An antibody Fv against an ABC-2 type transport system ATP-binding protein from Anaerobranca

The surface covered by this antibody fragment consisted of a helical face and the loops beside it on the target, an ABC-2 type transport system ATP-binding protein from Anaerobranca. Leucine and phenylalanine side chains lay there alongside lysines, glutamates and exposed backbone. The structures and binding effects described here, however believable, were all computed, and none was measured.

Target sequence: MNKILDISNLKFSYNKDKEIFSNFSLSIKEREKIFLNGPNGSGKTTLFKIMTNIIENDSLTYNLYFKGKNCNFNQIKKSFIYIPDKTYLLEPISGYKNIEFFKLLWKEDDNYYKIVYNLCEAFNLENSLKELVENFSLGMKQKLFLATLLARKGDVILLDEPYNNLDASSREFLTNYLIKERKEAFILASHTLPENISFDKIINL

Starting design: VH: QVQLVQSGAEVKKPGESVKVSCKASGYNFTRSFIHWVRQAPGQGLEWMGWIAPLYNFTQYNEKFKGRVTITADKSTSTAYMELSSLRSEDTAVYYCARLYDFGLYWGQGTTVTVSS VL: DIQMTQSPSSLSASVGDRVTITCKASQNIEEFVAWYQQKPGKAPKLLISSFGRLQSGVPSRFSGSGSGTDFTLTISSLQPEDFATYFCQQQFIYPYTFGQGTKVEIK

Predicted structure:
């Protein structure tokens, strides 16, 4: 498996009194399954926000290679499929119109719809997509949002607590989907270690 | 109560820019849409664009050829529409509107007059 | 762009008349059409949202129908407060275009 991403000497703090990373390094190989372990406040979400260029300030320094080229996170942010720990749906419109919005937002082709609708069917959402998202349960919002994000094209999947609000069958489906259907490398941050994933690497923060 | 309150009337000269504000209240501004529509005197309604504030993501009517910029400030629940390189043909009432369930709910409008 | 063509551009009618305004789309827009009423000096008011949904507080004499390319707003018994300009709008694909308007005047 070829190395696709190499972060070295990552240093970051929110302010001068709270350093989150002093000298962090991470490499990712193609198809690698990575578990990101650590207590709340250890920097898991911060790392994902740095990688996706949501966080960019003067205290952030690092060396980055992506597919053999020296670069920065702003240049490669679209290569990450980021599943954040909260849902960010447009509530006064239907599930169908949220899907249309995200296709437009991410500039995806029509195959995006096929992938999203298949995931929605697997999550038993297909009959709810005509309803306004403001009327969805937290579980329904999580399932829809996962489907819209996982249908994106990218090279690495970053998952921050993706199992929250999911019932047991949906957690099992998501785990099997990541292992059996996806070819991208992924980093999973979760409070519980899923039974069905054999991780290639564990990163302790 | 849902409200959209727009800034006051403006008089401009050709070549200048105008920025109209739209302050929203009574609903989830961040997770919604704001549309902008204008109406020239004695004319119909012309859709200019929309913004989804949650994503800071916009779509524009290409007719304006990059002259329109729509922005949102989530902390104040306020949307803005800026129209640059004004022409006399841009004299119109400018409306903001919120989208809910495939319908628009309009602010009071802002009259912009472009004259030399 | 999807062109929305309203007819007639104006009409005169008496109180109690049945009024019909049509709107034709240049391509199939399914049922994604909304209808607005506008009185002089006022912002447009939503009457009927997509799928023919009558808005809260709008009198039941207003109705919207049609799908595909041909759409109709009907006022079953015209009232004095209904003299206004009426617009259709498609919300199928951007730019979300409006019809040119239909002015309803008292005869």

Residues are numbered sequentially along each chain, and those of the binder are marked VH or VL. In the starting model, CDR-H2 lay over the target's Tyr88, Leu90, Phe101, Phe102, Leu104 and Leu105. CDR-H1 met the target loop running from Thr87 to Ile93, while CDR-H3 reached Pro92, Ile93, Lys97, Leu132 and Glu134. Each candidate was made from the best design so far and compared with it.

1. VH F33E was predicted to be advantageous. In CDR-H1, VH Phe33 had rested against the target's Leu90, Ile93 and Phe101, whereas the glutamate only grazed Leu90 and Ile93. Exchanging an aromatic ring for a charge beside nonpolar residues would ordinarily be costly, and the contacts did not explain the gain. The substitution was carried forward.

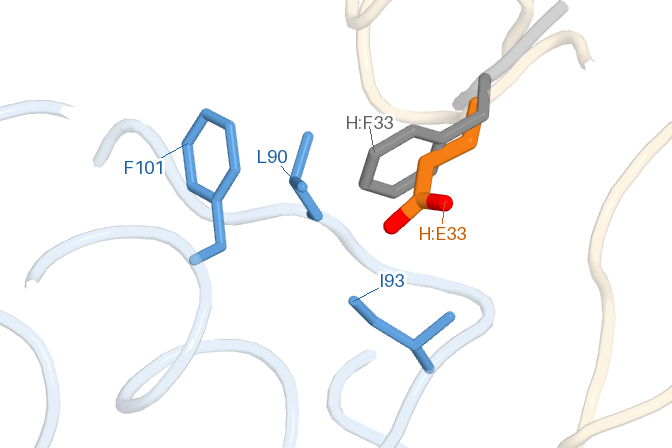
VH F33E beside the target's Leu90, Ile93 and Phe101, with the old side chain in gray, the new one in orange and the target residues in blue. The close-ups each come from a single predicted structure, whose polar contacts are dashed; some don't hold up in repeat predictions, and the text doesn't count them.

2. With VH Y100E, the design was predicted to bind far worse. The CDR-H3 tyrosine had lain against the target's Pro92, Leu132 and Glu134 and formed a hydrogen bond to Glu134. The glutamate kept only the Pro92 contact and brought its negative charge close to Glu134, while the neighboring VH Asp101 lost touch with Leu132. Trading a hydrogen bond for repulsion between two carboxylates probably accounted for much of the loss. Tyrosine was retained.

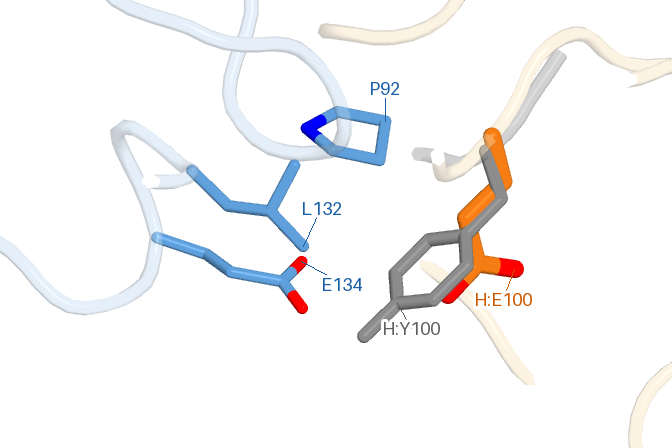
VH Y100E with the target's Pro92, Leu132 and Glu134.

3. The CDR-H2 combination VH L54R+Y55F+F57D was predicted to be severely damaging. VH Leu54 had touched the target's Tyr88 and Leu90, and VH Phe57 had covered Phe101, Leu104 and Leu105. VH Tyr55 had contacted Phe101, Phe102 and Leu105 while hydrogen bonding to the backbone of Tyr88. The candidate could not be placed reliably on the target, so its contacts were unknown. Putting charges on a hydrophobic patch and removing the tyrosine hydroxyl were both plausible causes, but their effects could not be separated. The candidate was discarded.

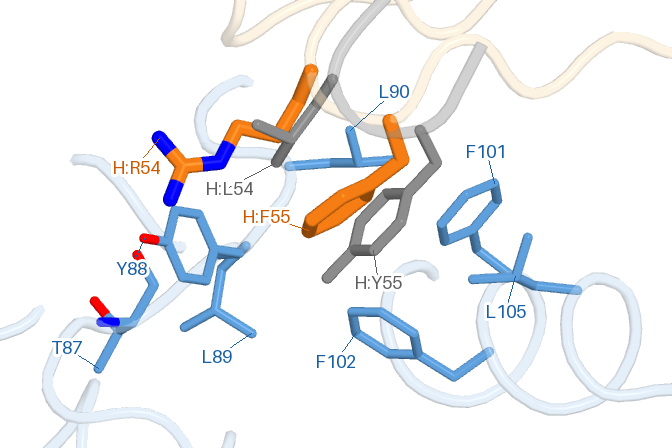
VH Y55F and L54R, laid onto the earlier design's pose, near target residues including Tyr88, Leu90, Phe101, Phe102 and Leu105.

4. Much weaker binding was predicted for VH S32N+L99F with VL F32I. Beforehand, VH Ser32 in CDR-H1 had touched the target's Pro92, VH Leu99 in CDR-H3 had touched Ile93, and VL Phe32 in CDR-L1 had made no persistent contact. No dependable model of the new complex emerged. Both VH substitutions added bulk next to the same target loop and may have crowded it, although none of the three changes was tested alone. None was kept.

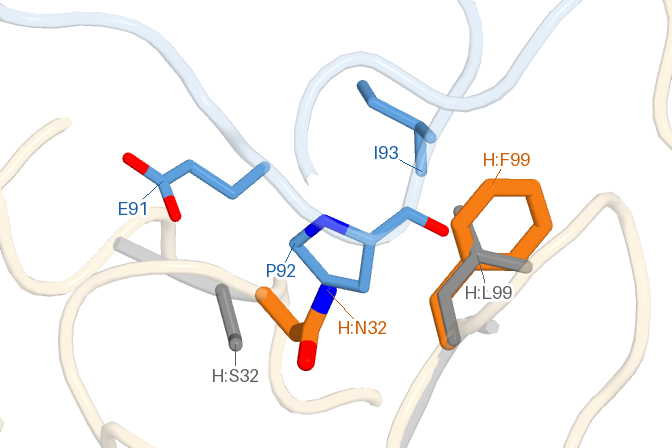
VH L99F and S32N, laid onto the earlier design's pose, beside the target's Glu91, Pro92 and Ile93.

5. VH A52V was predicted to be highly damaging. The valine in CDR-H2 met the same target residues as the alanine, Leu90 and Phe101. Elsewhere, VL Arg53 gained a hydrogen bond to the backbone of the target's Lys130, but VH Arg31 lost its backbone-to-backbone hydrogen bond with Glu91. This suggested a tight space, in which a branched side chain could fit only by nudging the binder out of position. Alanine stayed.

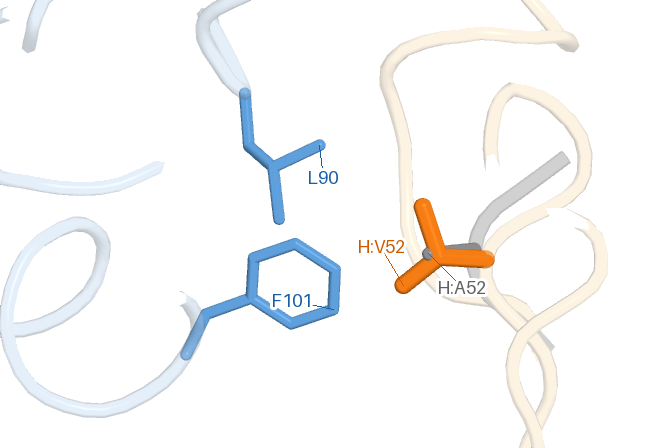
VH A52V against the target's Leu90 and Phe101.

6. The candidate carrying VH L54V was predicted to bind much worse. Leucine at this CDR-H2 position had spanned the target's Tyr88 and Leu90, but valine reached only Tyr88. New contacts of VH Arg31 with the target's Tyr88 and of VL Phe32 with Lys97 evidently did not compensate. Since both side chains are nonpolar, the difference probably lay in the longer reach of leucine, which was retained.

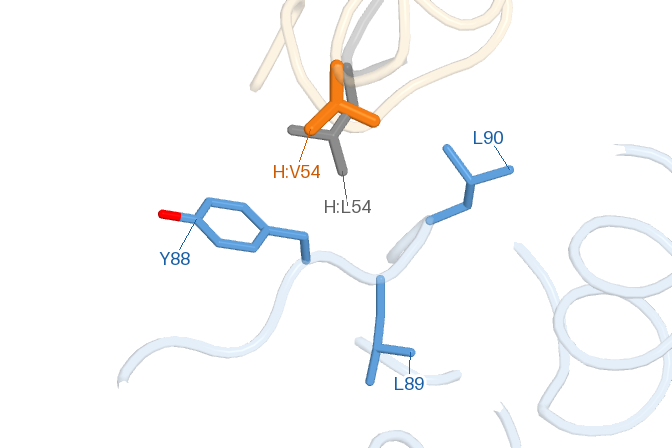
VH L54V near the target's Tyr88, Leu89 and Leu90.

7. Together, VH L104G and VL F32W+Y96R were predicted to be advantageous. In CDR-L3, VL Tyr96 had hydrogen bonded to the target's Lys97. The arginine instead formed a salt bridge with the target's Glu100, though it also sat near the like charge of Lys97. In CDR-L1, the larger VL Trp32 lay against the target's Tyr96 and Lys97, where phenylalanine had made no lasting contact. VH position 104 had no stable contact as either leucine or glycine.

The contacts of CDR-H3 changed as well. VH Tyr100 left the target's Glu134 and met Ile93, which VH Leu99 no longer touched. VH Asp101 gained a hydrogen bond to the target's Ser94, and VH Phe102 reached Leu132. The salt bridge, the added aromatic surface and the rearranged loop could each have contributed, and all three substitutions were carried forward.

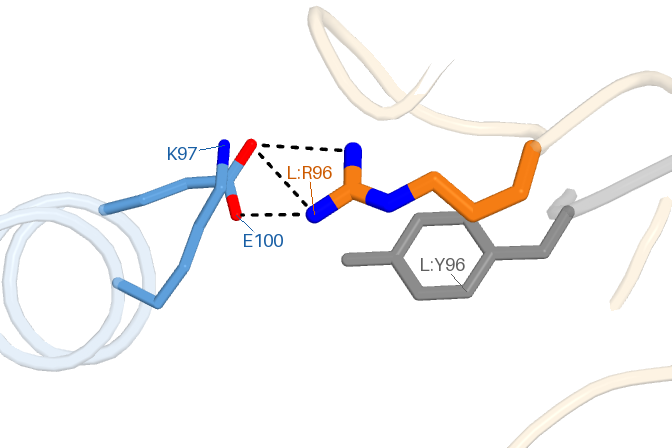
VL Y96R with the target's Lys97 and Glu100.

8. VH A52L+Y55F with VL W32F was predicted to bind far worse. VH Ala52 had sat against the target's Leu90 and Phe101, VH Tyr55 had hydrogen bonded to the backbone of Tyr88 amid nonpolar contacts, and VL Trp32 had covered the target's Tyr96 and Lys97. The candidate's position on the target was uncertain. Leucine may have overfilled the space where valine had already fared poorly, but the missing hydroxyl and the smaller VL ring could also have mattered. The best design so far was unchanged.

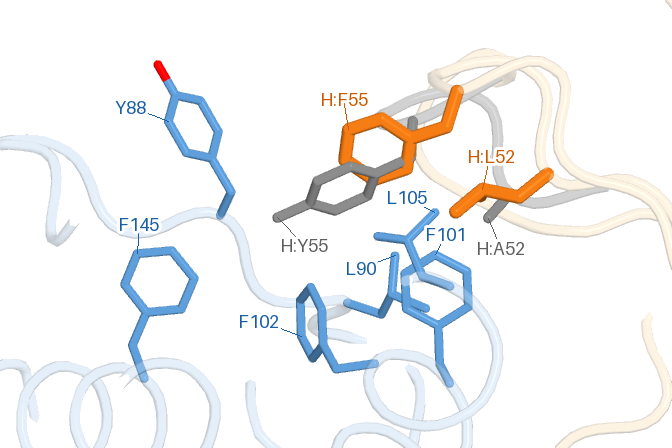
VH Y55F and A52L among target residues including Tyr88, Leu90, Phe101, Phe102 and Leu105.

9. For VH W50E+A52S+Y55D, the predicted effect was severely damaging. All three original CDR-H2 residues had touched the target's Phe101, with VH Ala52 also meeting Leu90 and VH Tyr55 extending to Tyr88, Phe102 and Leu105. The variant yielded no trustworthy binding arrangement. Carboxylates and a hydroxyl are costly to strip of water and would have offered little to this oily surface, which was a likely reason for the combined loss. These substitutions were dropped.

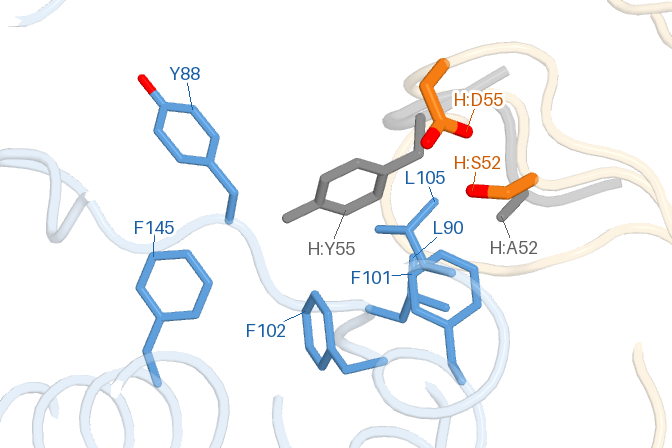
VH Y55D and A52S, laid onto the earlier design's pose, near target residues including Tyr88, Leu90, Phe101, Phe102 and Leu105.

10. VH Y100E, made this time on the design from candidate 7, was predicted to bind better. The tyrosine now lay against the target's Ile93 and Lys97 rather than Glu134. Glutamate preserved the Ile93 contact and formed a salt bridge with Lys97, apparently outweighing its closeness to the target's own Glu100. The contrast with candidate 2 suggested that the value of this charge depended on its neighbors: it had then been beside a carboxylate with no positive partner, and now it had a lysine within reach. The substitution was adopted.

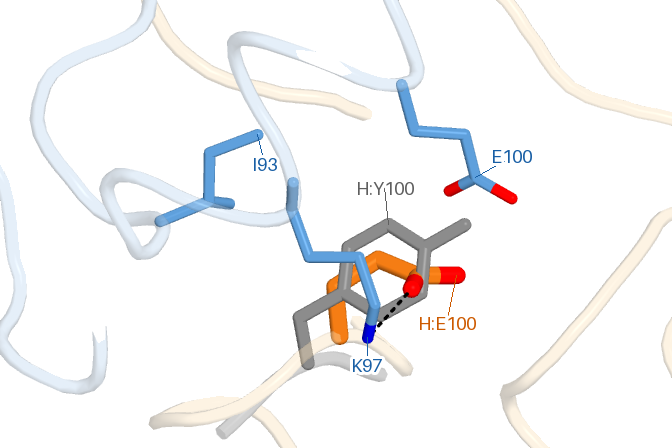
VH Y100E with the target's Ile93, Lys97 and Glu100.

11. VH E100I+F102T with VL F51D was predicted to be damaging. VH Ile100 touched the target's Ile93 and Lys97 but could not form the salt bridge. VH Thr102 met Pro92 instead of the Leu132 that phenylalanine had reached. In CDR-L2, VL Phe51 had rested against the target's Lys130, which the aspartate scarcely contacted. VL Glu31 gained a salt bridge with Lys130 and VH Arg98 a contact with Pro92, but these seemed insufficient to offset the lost ion pair and aromatic contacts. The candidate was set aside.

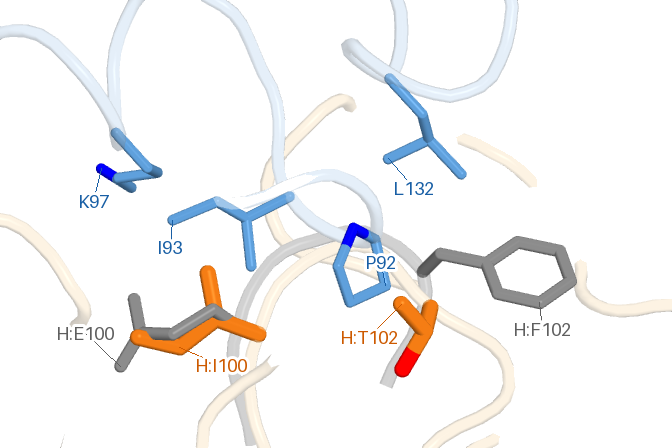
VH E100I and F102T near the target's Pro92, Ile93, Lys97 and Leu132.

12. A large loss of binding was predicted for VH E100D+F102L with VL R96Y. VH Asp100 still touched the target's Ile93 but made no salt bridge with Lys97, perhaps because it was one methylene shorter than glutamate. VH Leu102 kept the Leu132 contact and added Pro92 and Glu134. VL Tyr96 hydrogen bonded to Lys97 in place of the arginine's salt bridge with the target's Glu100, and VL Tyr94 also lost contact with that glutamate. Breaking both ion pairs to the helix was a plausible explanation. None of these changes was retained.

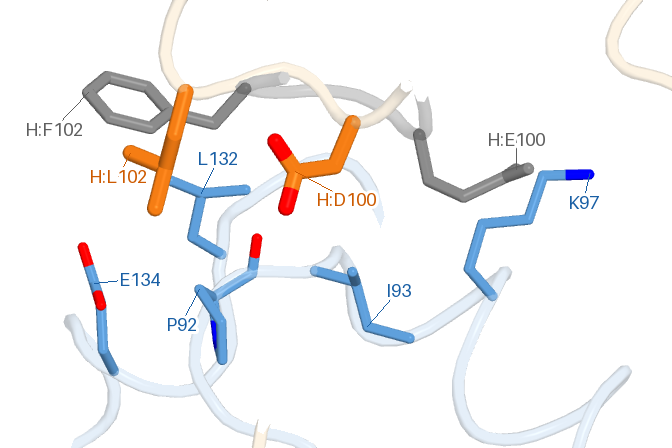
VH F102L and E100D with the target's Pro92, Ile93, Lys97, Leu132 and Glu134.

13. On its own, VL R96Y was predicted to bind worse. The tyrosine again hydrogen bonded to the target's Lys97 and gave up the salt bridge with Glu100. VL Tyr94 lost its contact with that glutamate, and VH Leu54 lost the target's Leu90. Although the like-charge approaches of VL Arg96 to Lys97 and of VH Glu100 to the target's Glu100 disappeared, the salt bridge seemed to be worth more. This reversal isolated a predicted benefit of arginine, which was kept, and its milder outcome implied that the VH changes had added to the loss in candidate 12.

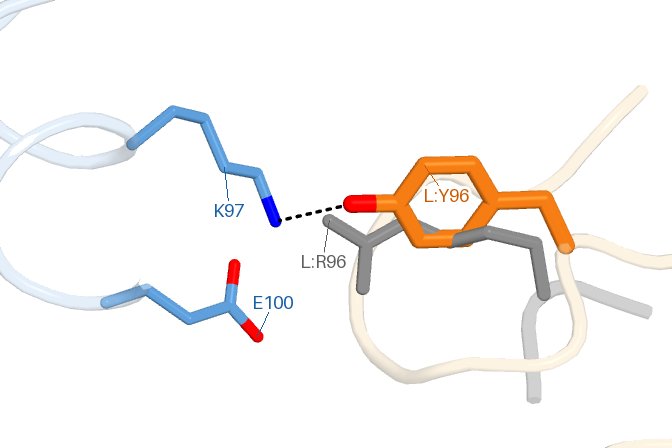
VL R96Y beside the target's Lys97 and Glu100.

14. VL Y94E was predicted to be strongly damaging. The CDR-L3 tyrosine had lain against the target's Glu100 and Leu104. With glutamate, the binder shifted and this residue touched the target's Pro39 instead, while VH Arg31 lost its packing against Glu91 and VH Leu54 its contact with Leu90. An acid was probably ill suited to a site bounded by another acid and a leucine. Tyrosine remained.

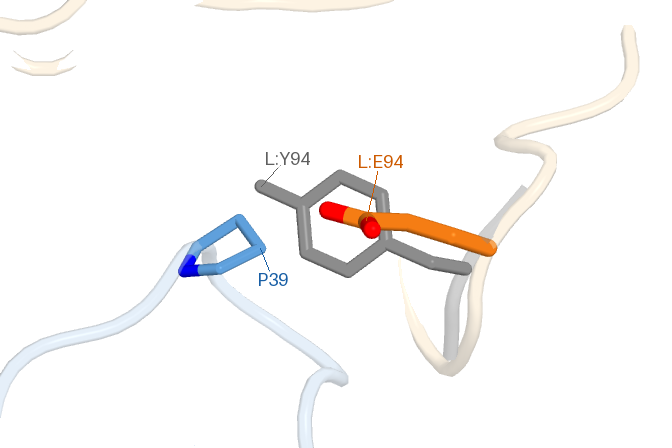
VL Y94E and the target's Pro39, with the old binder laid onto the new pose.

15. VH F57I was predicted to bind far worse. The CDR-H2 phenylalanine had covered the target's Phe101, Leu104 and Leu105, and the isoleucine variant could not be positioned with confidence. Hydrophobicity alone thus appeared insufficient, and the breadth of a flat ring may have been needed to span these residues. The substitution was not kept.

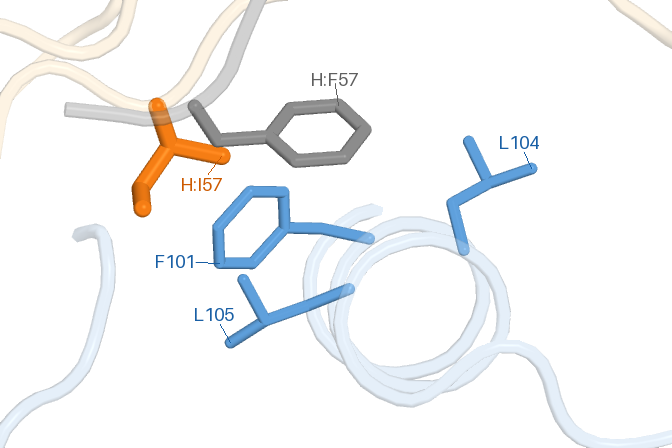
VH F57I, laid onto the earlier design's pose, beside the target's Phe101, Leu104 and Leu105.

The best design overall was candidate 10, which carried VH F33E+Y100E+L104G and VL F32W+Y96R. It was predicted to bind far better than the starting design, and its interface was modelled with confidence.

Final design: VH: QVQLVQSGAEVKKPGESVKVSCKASGYNFTRSEIHWVRQAPGQGLEWMGWIAPLYNFTQYNEKFKGRVTITADKSTSTAYMELSSLRSEDTAVYYCARLEDFGGYWGQGTTVTVSS VL: DIQMTQSPSSLSASVGDRVTITCKASQNIEEWVAWYQQKPGKAPKLLISSFGRLQSGVPSRFSGSGSGTDFTLTISSLQPEDFATYFCQQQFIYPRTFGQGTKVEIK

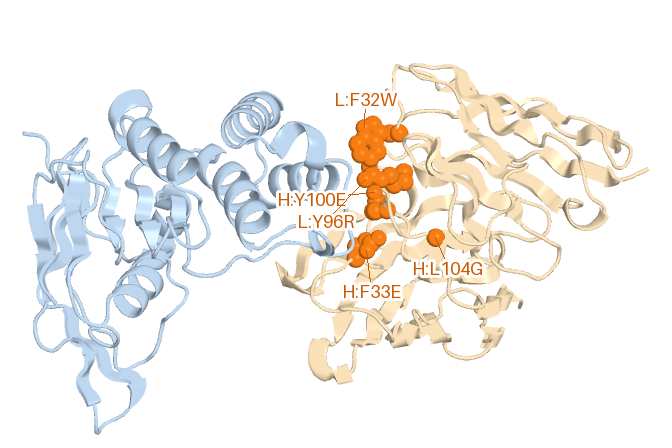
The whole final complex, with the target in pale blue, the binder in pale orange and the side chains that differ from the start as orange spheres.

The predictions favored a closely fitted, largely nonpolar CDR-H2 over the target's Tyr88, Leu90, Phe101, Phe102, Leu104 and Leu105. Single substitutions supported a small alanine at VH 52, a full-length leucine at VH 54 and an aromatic ring at VH 57. VH Trp50 and Tyr55, the latter hydrogen bonded to the target backbone, completed this patch, but were changed only in combinations. Nearby, glutamate was preferred to phenylalanine at VH 33 for reasons that remained unclear.

On the charged part of the helix, the models favored complementary side chains long enough to reach their partners: arginine at VL 96 for the target's Glu100 and glutamate at VH 100 for Lys97, which also paired with VH Asp101. Tyrosine at VL 94 was preferred beside the target's Glu100 and Leu104. Around the edges, VH Arg31 held the target's Glu91, VH Phe102 met Leu132, VL Trp32 covered Tyr96 and Lys97, and VL Phe51 and Arg53 engaged Lys130, though the separate worth of these contacts was not established.

The predictions argued against charges on the CDR-H2 face, extra bulk at VH 52, smaller aliphatic side chains at VH 54 or 57, and an acid at VL 94. They favored glutamate at VH 100 only once that position faced the target's Lys97 rather than Glu134.